A glutamate lies on a loop of the target, with an arginine for its neighbour, offering a binder both a negative side chain and a stretch of backbone for hydrogen bonding. The target is an ArsR-family transcriptional regulator from Alicyclobacillus, and the binder is a 114-residue nanobody. The structures and every shift in binding described here come from computation, with nothing measured.

Target sequence: MNSRAKDTVQGTAWDGLAVLCERQRLRIVEALSNGERCAAELSATLGIRQNTLSHHIKVLRDYELIRVRRDPDDQRWLYYSINEAKLRRLGHTLMRLADNARSAEETVERPKAATT

Starting nanobody: QVQLQESGGGLVQAGGSLRLSCAASGSVSSKDSMGWYRQAPGKQREFVAISLNGGAYYAGSVKGRFTISRDNAKNTVYLQMNSLEPEDTAVYYCNVSLPRRRYWGQGTQVTVSA

The predicted pose of the binder on its target:
């Protein structure tokens, strides 16, 4: 049980953001943002060799940043797409930090006039 | 909700050319992919070319010989196939990929004789 920790998907939003911070994985997620793609399409459009692409897709799947479905007529074909809910959760994390900073700047108690 | 109608297949001698067309009914935006795949007898279906966001992308085996183009006003994708080889013999399928949906044509036979 302990030796398998490297294969376990981390559930925190910071782990998901860290996974996206790799240049090739960000490119893959962006390519999937307006439609599903198969690996051959991603390799061709991004210029990423298939071995490297397979590695990045596995990481993105393990962290649930993308989903996979099988072709109904040929189960060996896989199509990848954005996990919209997961991306929204990551976005909320970033927005929360920005909102906290704005609220701290806007919430200033007016000091009472000092008397010596 | 997308229907695809392919045309342009046939028999051609090696070194020859063919142009495939695929008209899509329904709304397809420039952000949706339109493309071509093929399946030779006894082989798995394979990627040939994709038109996406004004770009054209190809499998290595056809690069330099095939040209994909797209007329968004007509929802039509074309595949110009030059310098055809017997190994290009296959059923060619038109494909449209929307965000969560992929549509396929019925296929058109291309046969390249030696």

Numbering is sequential along each chain, without an antibody scheme. The glutamate is the target's E36, and the binder's CDR3 loop runs alongside it. The binder's CDR2 loop and framework cover the target helix bearing E41, A44 and T45, and the framework also reaches the target's D71, R76 and W77. Each round makes replacements in the reference, the best binder so far, and is judged against it.

## Round 1: positions 32 and 102

D32, in CDR1, has no steady contact. R102, in CDR3, forms salt bridges with the target's E36 and E41 and rests against Y79, close to the like charge of R69. Does D32I+R102T sacrifice predicted binding strength?

Yes, it does. I32 meets the target's N34, T102 hydrogen-bonds to E36, and further contacts appear nearby, but the salt bridges are gone. A short, neutral threonine probably cannot stand in for arginine between glutamates.

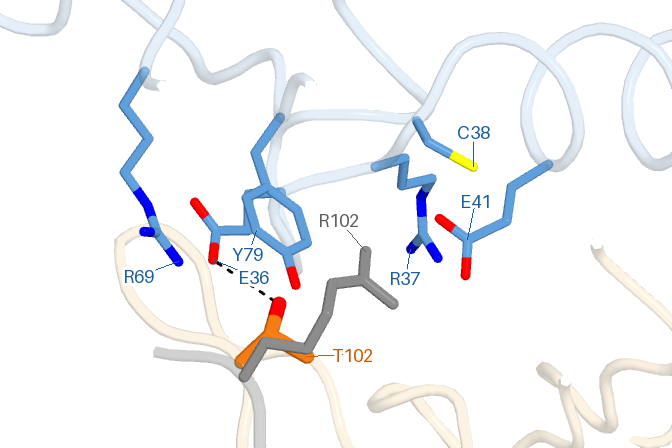
R102T with the target's E36, E41, R69 and Y79, showing the old side chain in gray, the new one in orange and target residues in blue. Here and below, any dashes link polar atoms that lie close in one sampled model; only those that persist from model to model count as bonds in the text.

## Round 2: positions 57 and 102

Y57, in CDR2, lies against the target's A44 and T45, while R102 bridges the glutamates. Is Y57F+R102K expected to weaken binding?

Yes, and the complex cannot be modelled with confidence. These conservative replacements remove tyrosine's hydroxyl and arginine's broad guanidinium group, and either loss could matter.

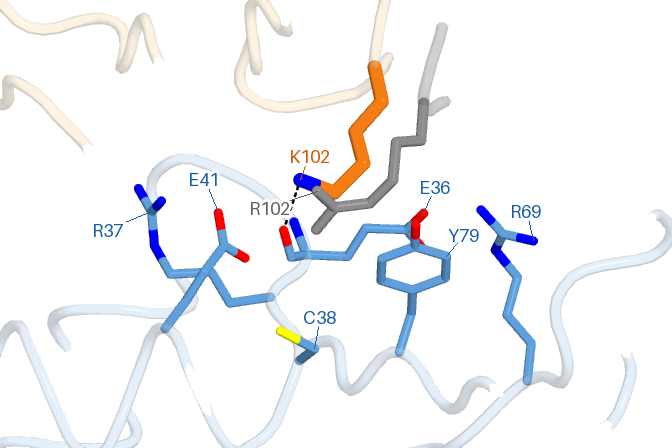
R102K with the target's E36, E41, R69 and Y79.

## Round 3: positions 56 and 99

A56, in CDR2, has no lasting contact, and P99, in CDR3, makes a backbone-to-backbone hydrogen bond with the target's E36. How does A56G+P99R affect the computed thermodynamic favourability of binding?

It goes up, and this becomes the reference. G56 stays out of contact and R99 keeps the same bond, so the contacts do not explain the gain. Both replacements free the backbone, which may help the loops settle.

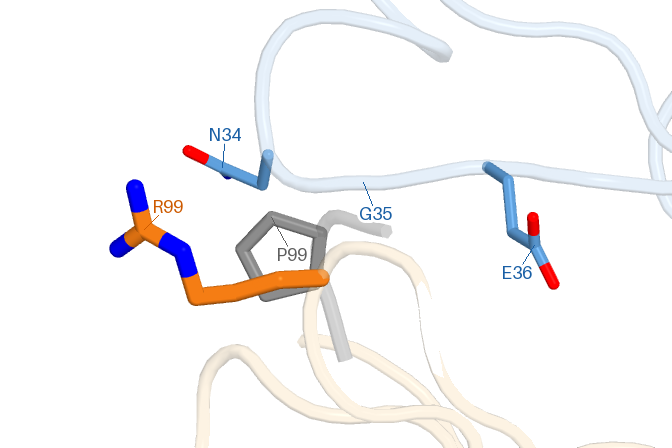
P99R with the target's N34, G35 and E36.

## Round 4: positions 97 and 99

In CDR3, S97 now only grazes the target's E36 and R37, while R99 holds the backbone of E36. Hypothetically, would S97V+R99K make this a worse binder or a better one?

Neither, by prediction, so the reference stays. V97 grazes the same residues and K99 has no steady contact. At this stage, a small valine and the loss of that backbone bond seem tolerable together.

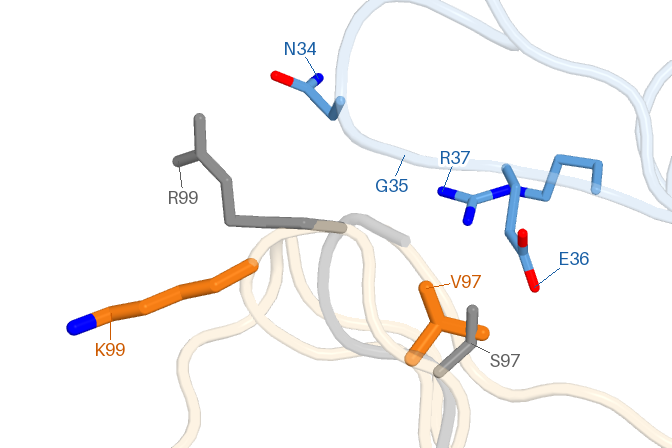
S97V+R99K with the target's N34, G35, E36 and R37.

## Round 5: positions 52, 98 and 101

L52, in CDR2, brushes the target's R37, while L98 and R101, in CDR3, hold nothing steadily. Does L52I+L98K+R101S sacrifice predicted strength?

No, strength improves, and all three enter the reference. I52 settles against the target's R37, and K98, S101 and the unchanged S97 gain hydrogen bonds to E36 that involve backbone atoms. CDR3 probably fits the target loop more closely, though no single replacement can take the credit.

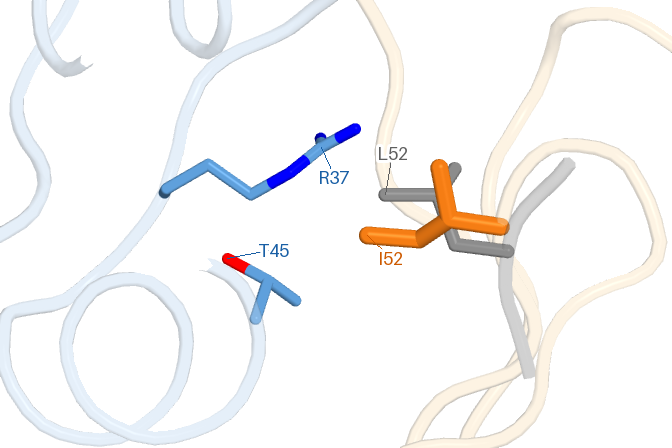
L52I with the target's R37 and T45.

## Round 6: positions 31, 57 and 101

K31, in CDR1, skims the target's N34, Y57 covers A44 and T45, and S101 has its backbone hydrogen bond with E36. Does K31D+Y57K+S101N weaken modelled binding?

Yes, it does. D31 still skims the target's N34, but K57 reaches only T45, and N101 loses the bond to E36. Giving up both a ring's flat surface and a hydrogen bond plausibly accounts for the decline.

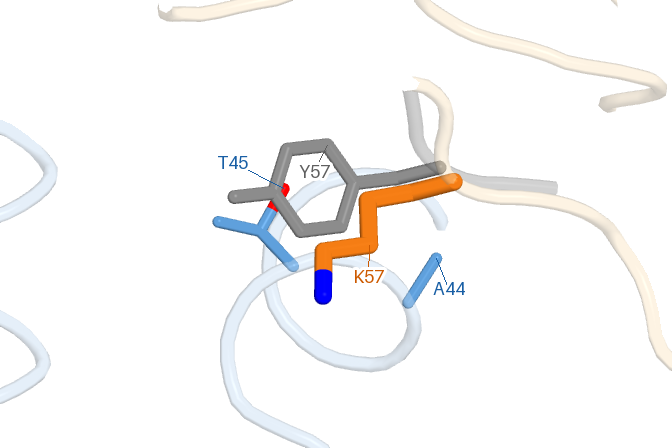
Y57K with the target's A44 and T45.

## Round 7: positions 52, 97 and 98

I52 leans on the target's R37, while S97 and K98 bond to the backbone of E36. What does I52P+S97N+K98I do to the computed favourability of binding?

It goes down, and the reference stays. N97 keeps its bond and adds one to the target's R37, but P52 hardly reaches R37 and I98 loses contact. Those losses seem to outweigh what asparagine adds.

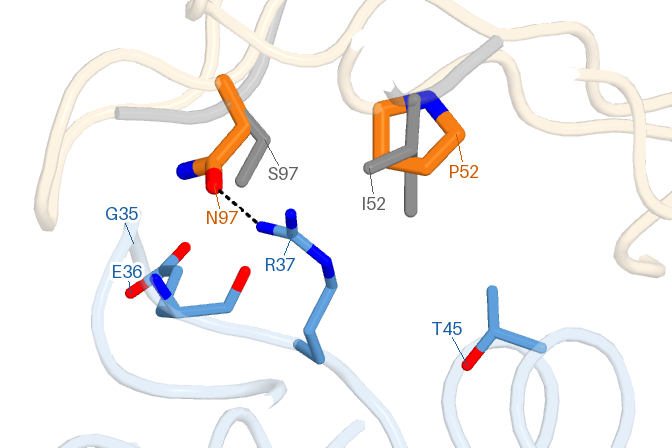
S97N+I52P with the target's G35, E36, R37 and T45.

## Round 8: positions 98 and 101

K98 and S101 both hydrogen-bond to the target's E36 through backbone atoms. Would K98I+S101R be expected to make the binder worse or better?

Worse. Neither new residue holds the target, and the unchanged S97 and R99 lose their bonds to E36 too. Side chains can evidently influence backbone bonds, probably by setting the shape of the whole loop.

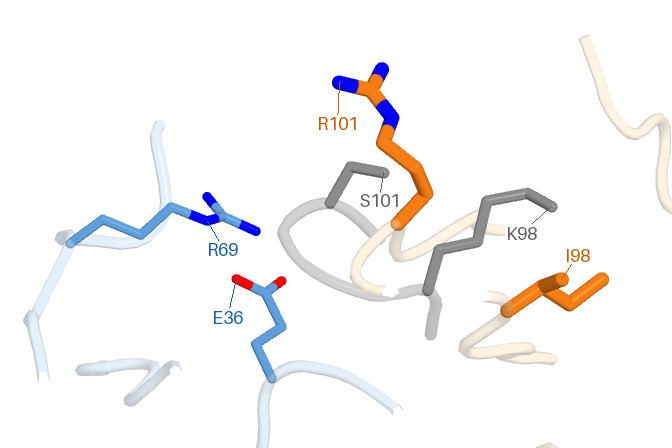
K98I+S101R with the target's E36 and R69.

## Round 9: positions 58 and 95

Y58, in CDR2, grazes the target's A44, and N95, at the base of CDR3, grazes E41. Does Y58F+N95M cost any predicted strength?

No, strength improves, and this is the new reference. F58 and M95 touch just as lightly, and the binder's Y37 even loses its packing against the target's E41, so contacts offer no explanation. The less polar side chains may help within the nanobody itself.

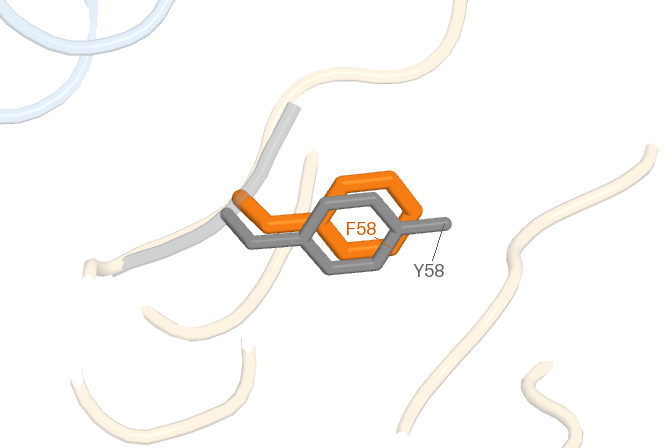
Y58F, with no target residue near enough to draw.

## Round 10: positions 57 and 58

Y57 rests on the target's A44 and T45, with F58 at the edge of A44. Is Y57K+F58Y predicted to weaken binding?

Yes, it is. K57 still touches both target residues and Y58 still grazes A44, so the contacts reveal little. Flexible lysine may cover this patch less well than a ring, or undoing Y58F may carry the cost.

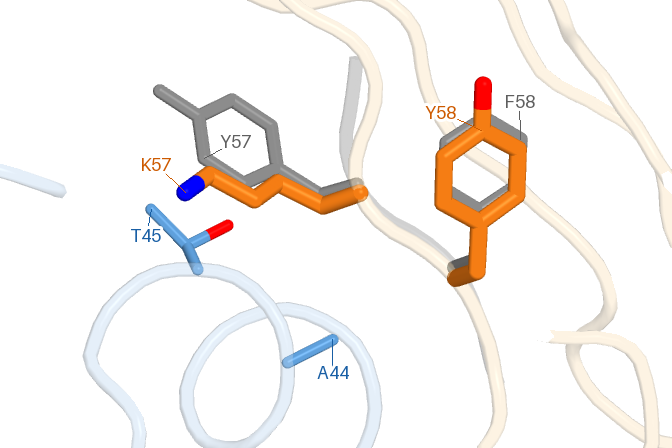
Y57K+F58Y with the target's A44 and T45.

## Round 11: positions 50, 57 and 58

I50, in CDR2, presses on the target's E41, Y57 on A44 and T45, and F58 lightly on A44. How does modelled favourability respond to I50V+Y57F+F58H?

It falls. F57 and H58 keep their predecessors' contacts, but V50 only brushes the target's E41 and T45. The shorter valine may leave a gap, although the other replacements could contribute.

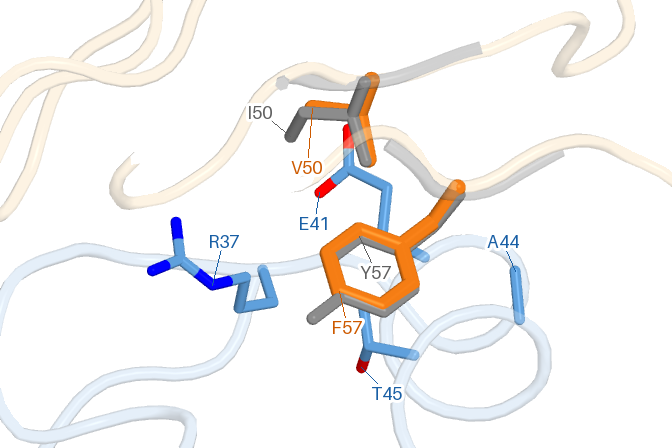
Y57F+I50V with the target's R37, E41, A44 and T45.

## Round 12: positions 57 and 102

Y57 covers the target's A44 and T45. R102, alongside its salt bridges and its contact with the target's Y79, now also bonds to the backbone of E36. Hypothetically, would Y57W+R102K make binding worse or better?

Far worse, by prediction, and no reliable placement emerges. Tryptophan may be too bulky, and R102K again accompanies an uncertain complex, suggesting that charge alone is insufficient there.

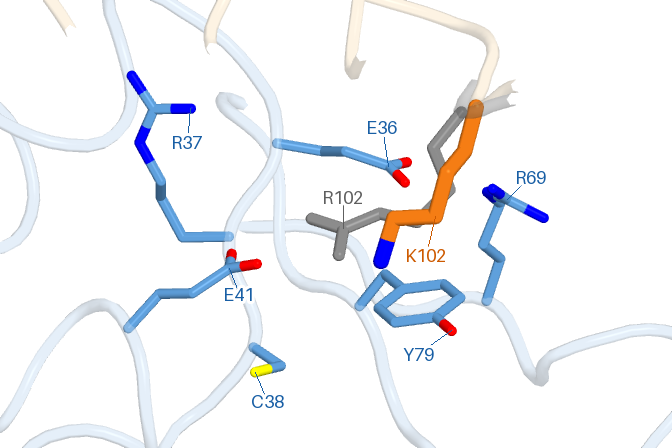
R102K, with the variant laid onto the earlier design's pose, beside the target's E36, E41, R69 and Y79.

## Round 13: positions 99 and 101

R99 and S101 each make a backbone hydrogen bond with the target's E36. Does R99P+S101N sacrifice computed strength?

Yes, a great deal. Both bonds fade to glancing contacts, and R102 loses its salt bridge to the target's E36. Proline made its bond in the starting design, so the trouble probably lies in how this pair shapes the altered loop.

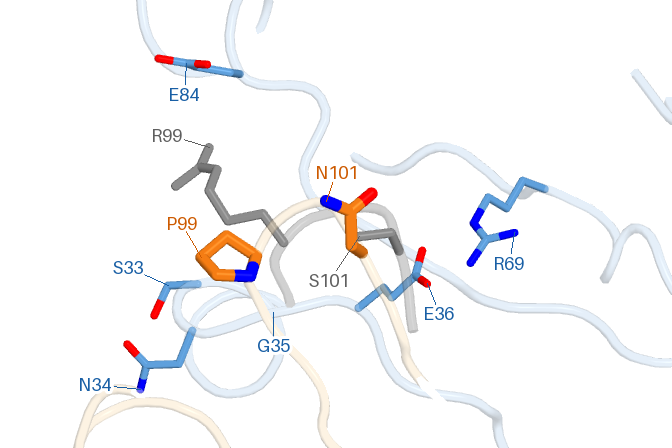
R99P+S101N with the target's N34, G35, E36 and R69.

## Round 14: positions 52, 57 and 101

I52 meets the target's R37, Y57 lies over A44 and T45, and S101 bonds to E36. Does I52V+Y57E+S101K weaken predicted binding?

Yes, severely, and the binder's position becomes uncertain. Less packing surface, an acid near the target's E41 and a long side chain at 101 are all possible causes.

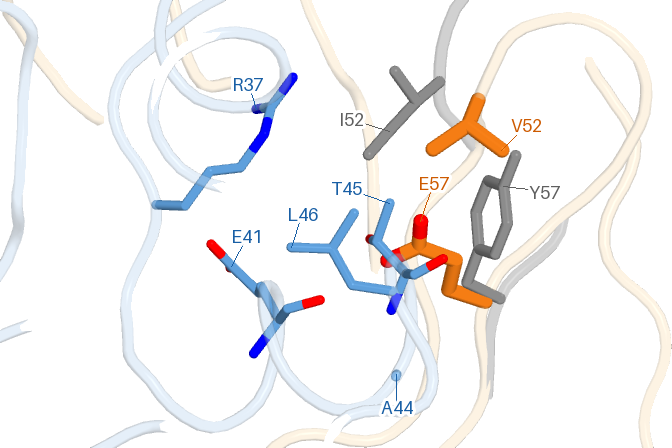
Y57E+I52V, with the variant laid onto the earlier design's pose, beside the target's R37, E41, A44 and T45.

## Round 15: positions 53 and 101

N53, in CDR2, brushes the target's N34, and S101 bonds to E36. How is computed favourability affected by N53G+S101R?

It goes down. G53 loses contact, R101 only skims the target's E36 and R69, and K98 loses its backbone bond. As in round 8, arginine at 101 accompanies a looser loop, perhaps through bulk or repulsion from the target's R69.

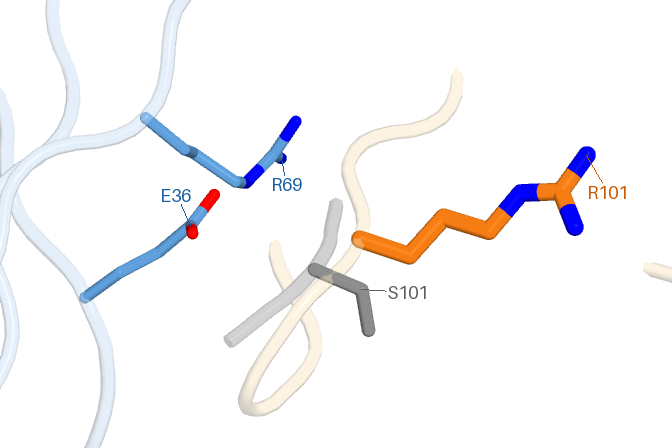
S101R with the target's E36 and R69.

## Round 16: positions 97 and 102

S97 now hydrogen-bonds to the target's R37 as well as the backbone of E36, and R102 spans E36, E41 and Y79. Would S97L+R102S be expected to leave the binder worse or better?

Far worse, with no trustworthy model of the complex. Leucine's side chain cannot hydrogen-bond and serine cannot form salt bridges, so CDR3 probably loses its grip at both positions.

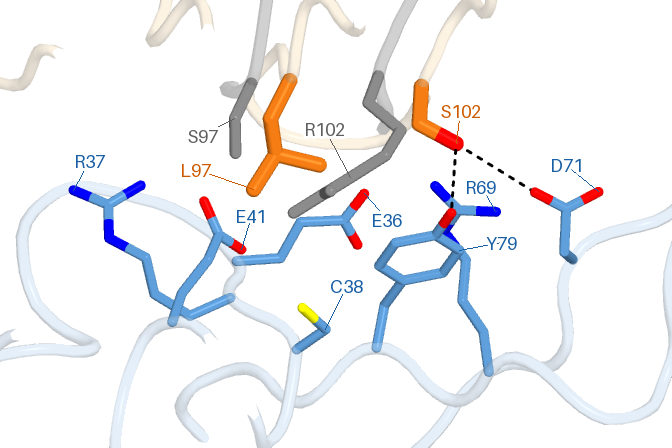
R102S+S97L with the target's E36, R37, E41 and Y79.

## Round 17: positions 31 and 97

K31 touches the target's N34 lightly, while S97 bonds to E36 and R37. Does K31H+S97Y sacrifice predicted strength?

Yes, heavily. H31 loses contact. Y97 lies against the target's G35 and E36 and keeps the backbone bond, but its bond to R37 disappears, as do the contacts of I52, K98 and R99. The large ring probably pushes the loops out of place.

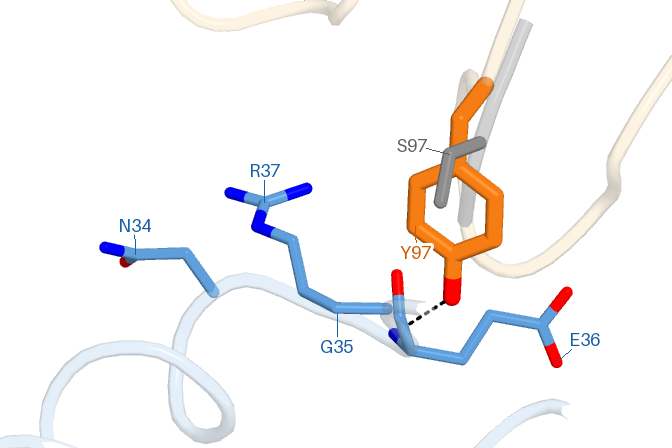
K31H+S97Y with the target's N34, G35, E36 and R37.

## What this target asks of a binder

The best design comes from round 9 and carries L52I+A56G+Y58F+N95M+L98K+P99R+R101S. It is predicted to bind far better than the start, with moderate confidence in its interface.

Final nanobody: QVQLQESGGGLVQAGGSLRLSCAASGSVSSKDSMGWYRQAPGKQREFVAISINGGGYFAGSVKGRFTISRDNAKNTVYLQMNSLEPEDTAVYYCMVSKRRSRYWGQGTQVTVSA

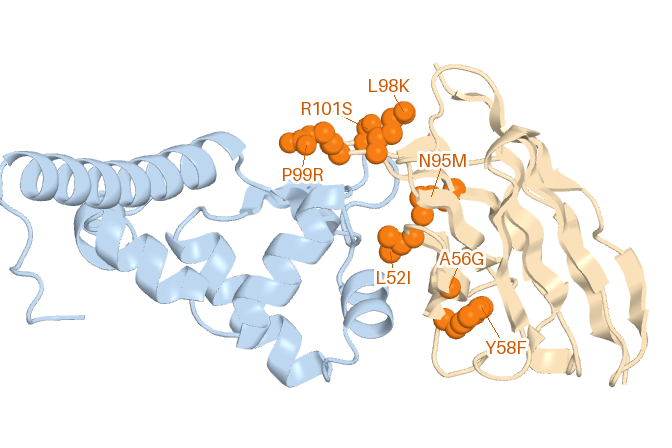
The whole final complex, with the target pale blue, the binder pale orange and side chains that differ from the start as orange spheres.

The predictions favor a CDR3 that follows the target's E36 closely, with the binder's S97, K98, R99, S101 and R102 hydrogen-bonding to it, largely through backbone atoms. They favor small residues at 97 and 101, and arginine at 102 to bridge the target's E36 and E41.

In CDR2, they favor isoleucines at 50 and 52 against the target's E41 and R37, and tyrosine at 57 over A44 and T45. The framework, never varied, supplies the binder's Y37 and F47 at the target helix, with Q44 and R45 meeting the target's R76, D71 and W77.

The patterns to avoid are bulk at 97 or 101, isoleucine at 98, shorter side chains at 50 or 52, and any tested substitute for Y57 or R102. Since replacements always came in groups, each preference is an inference. Taken together, the predictions favor preserving the fit around the target's E36 over adding contacts that disturb it.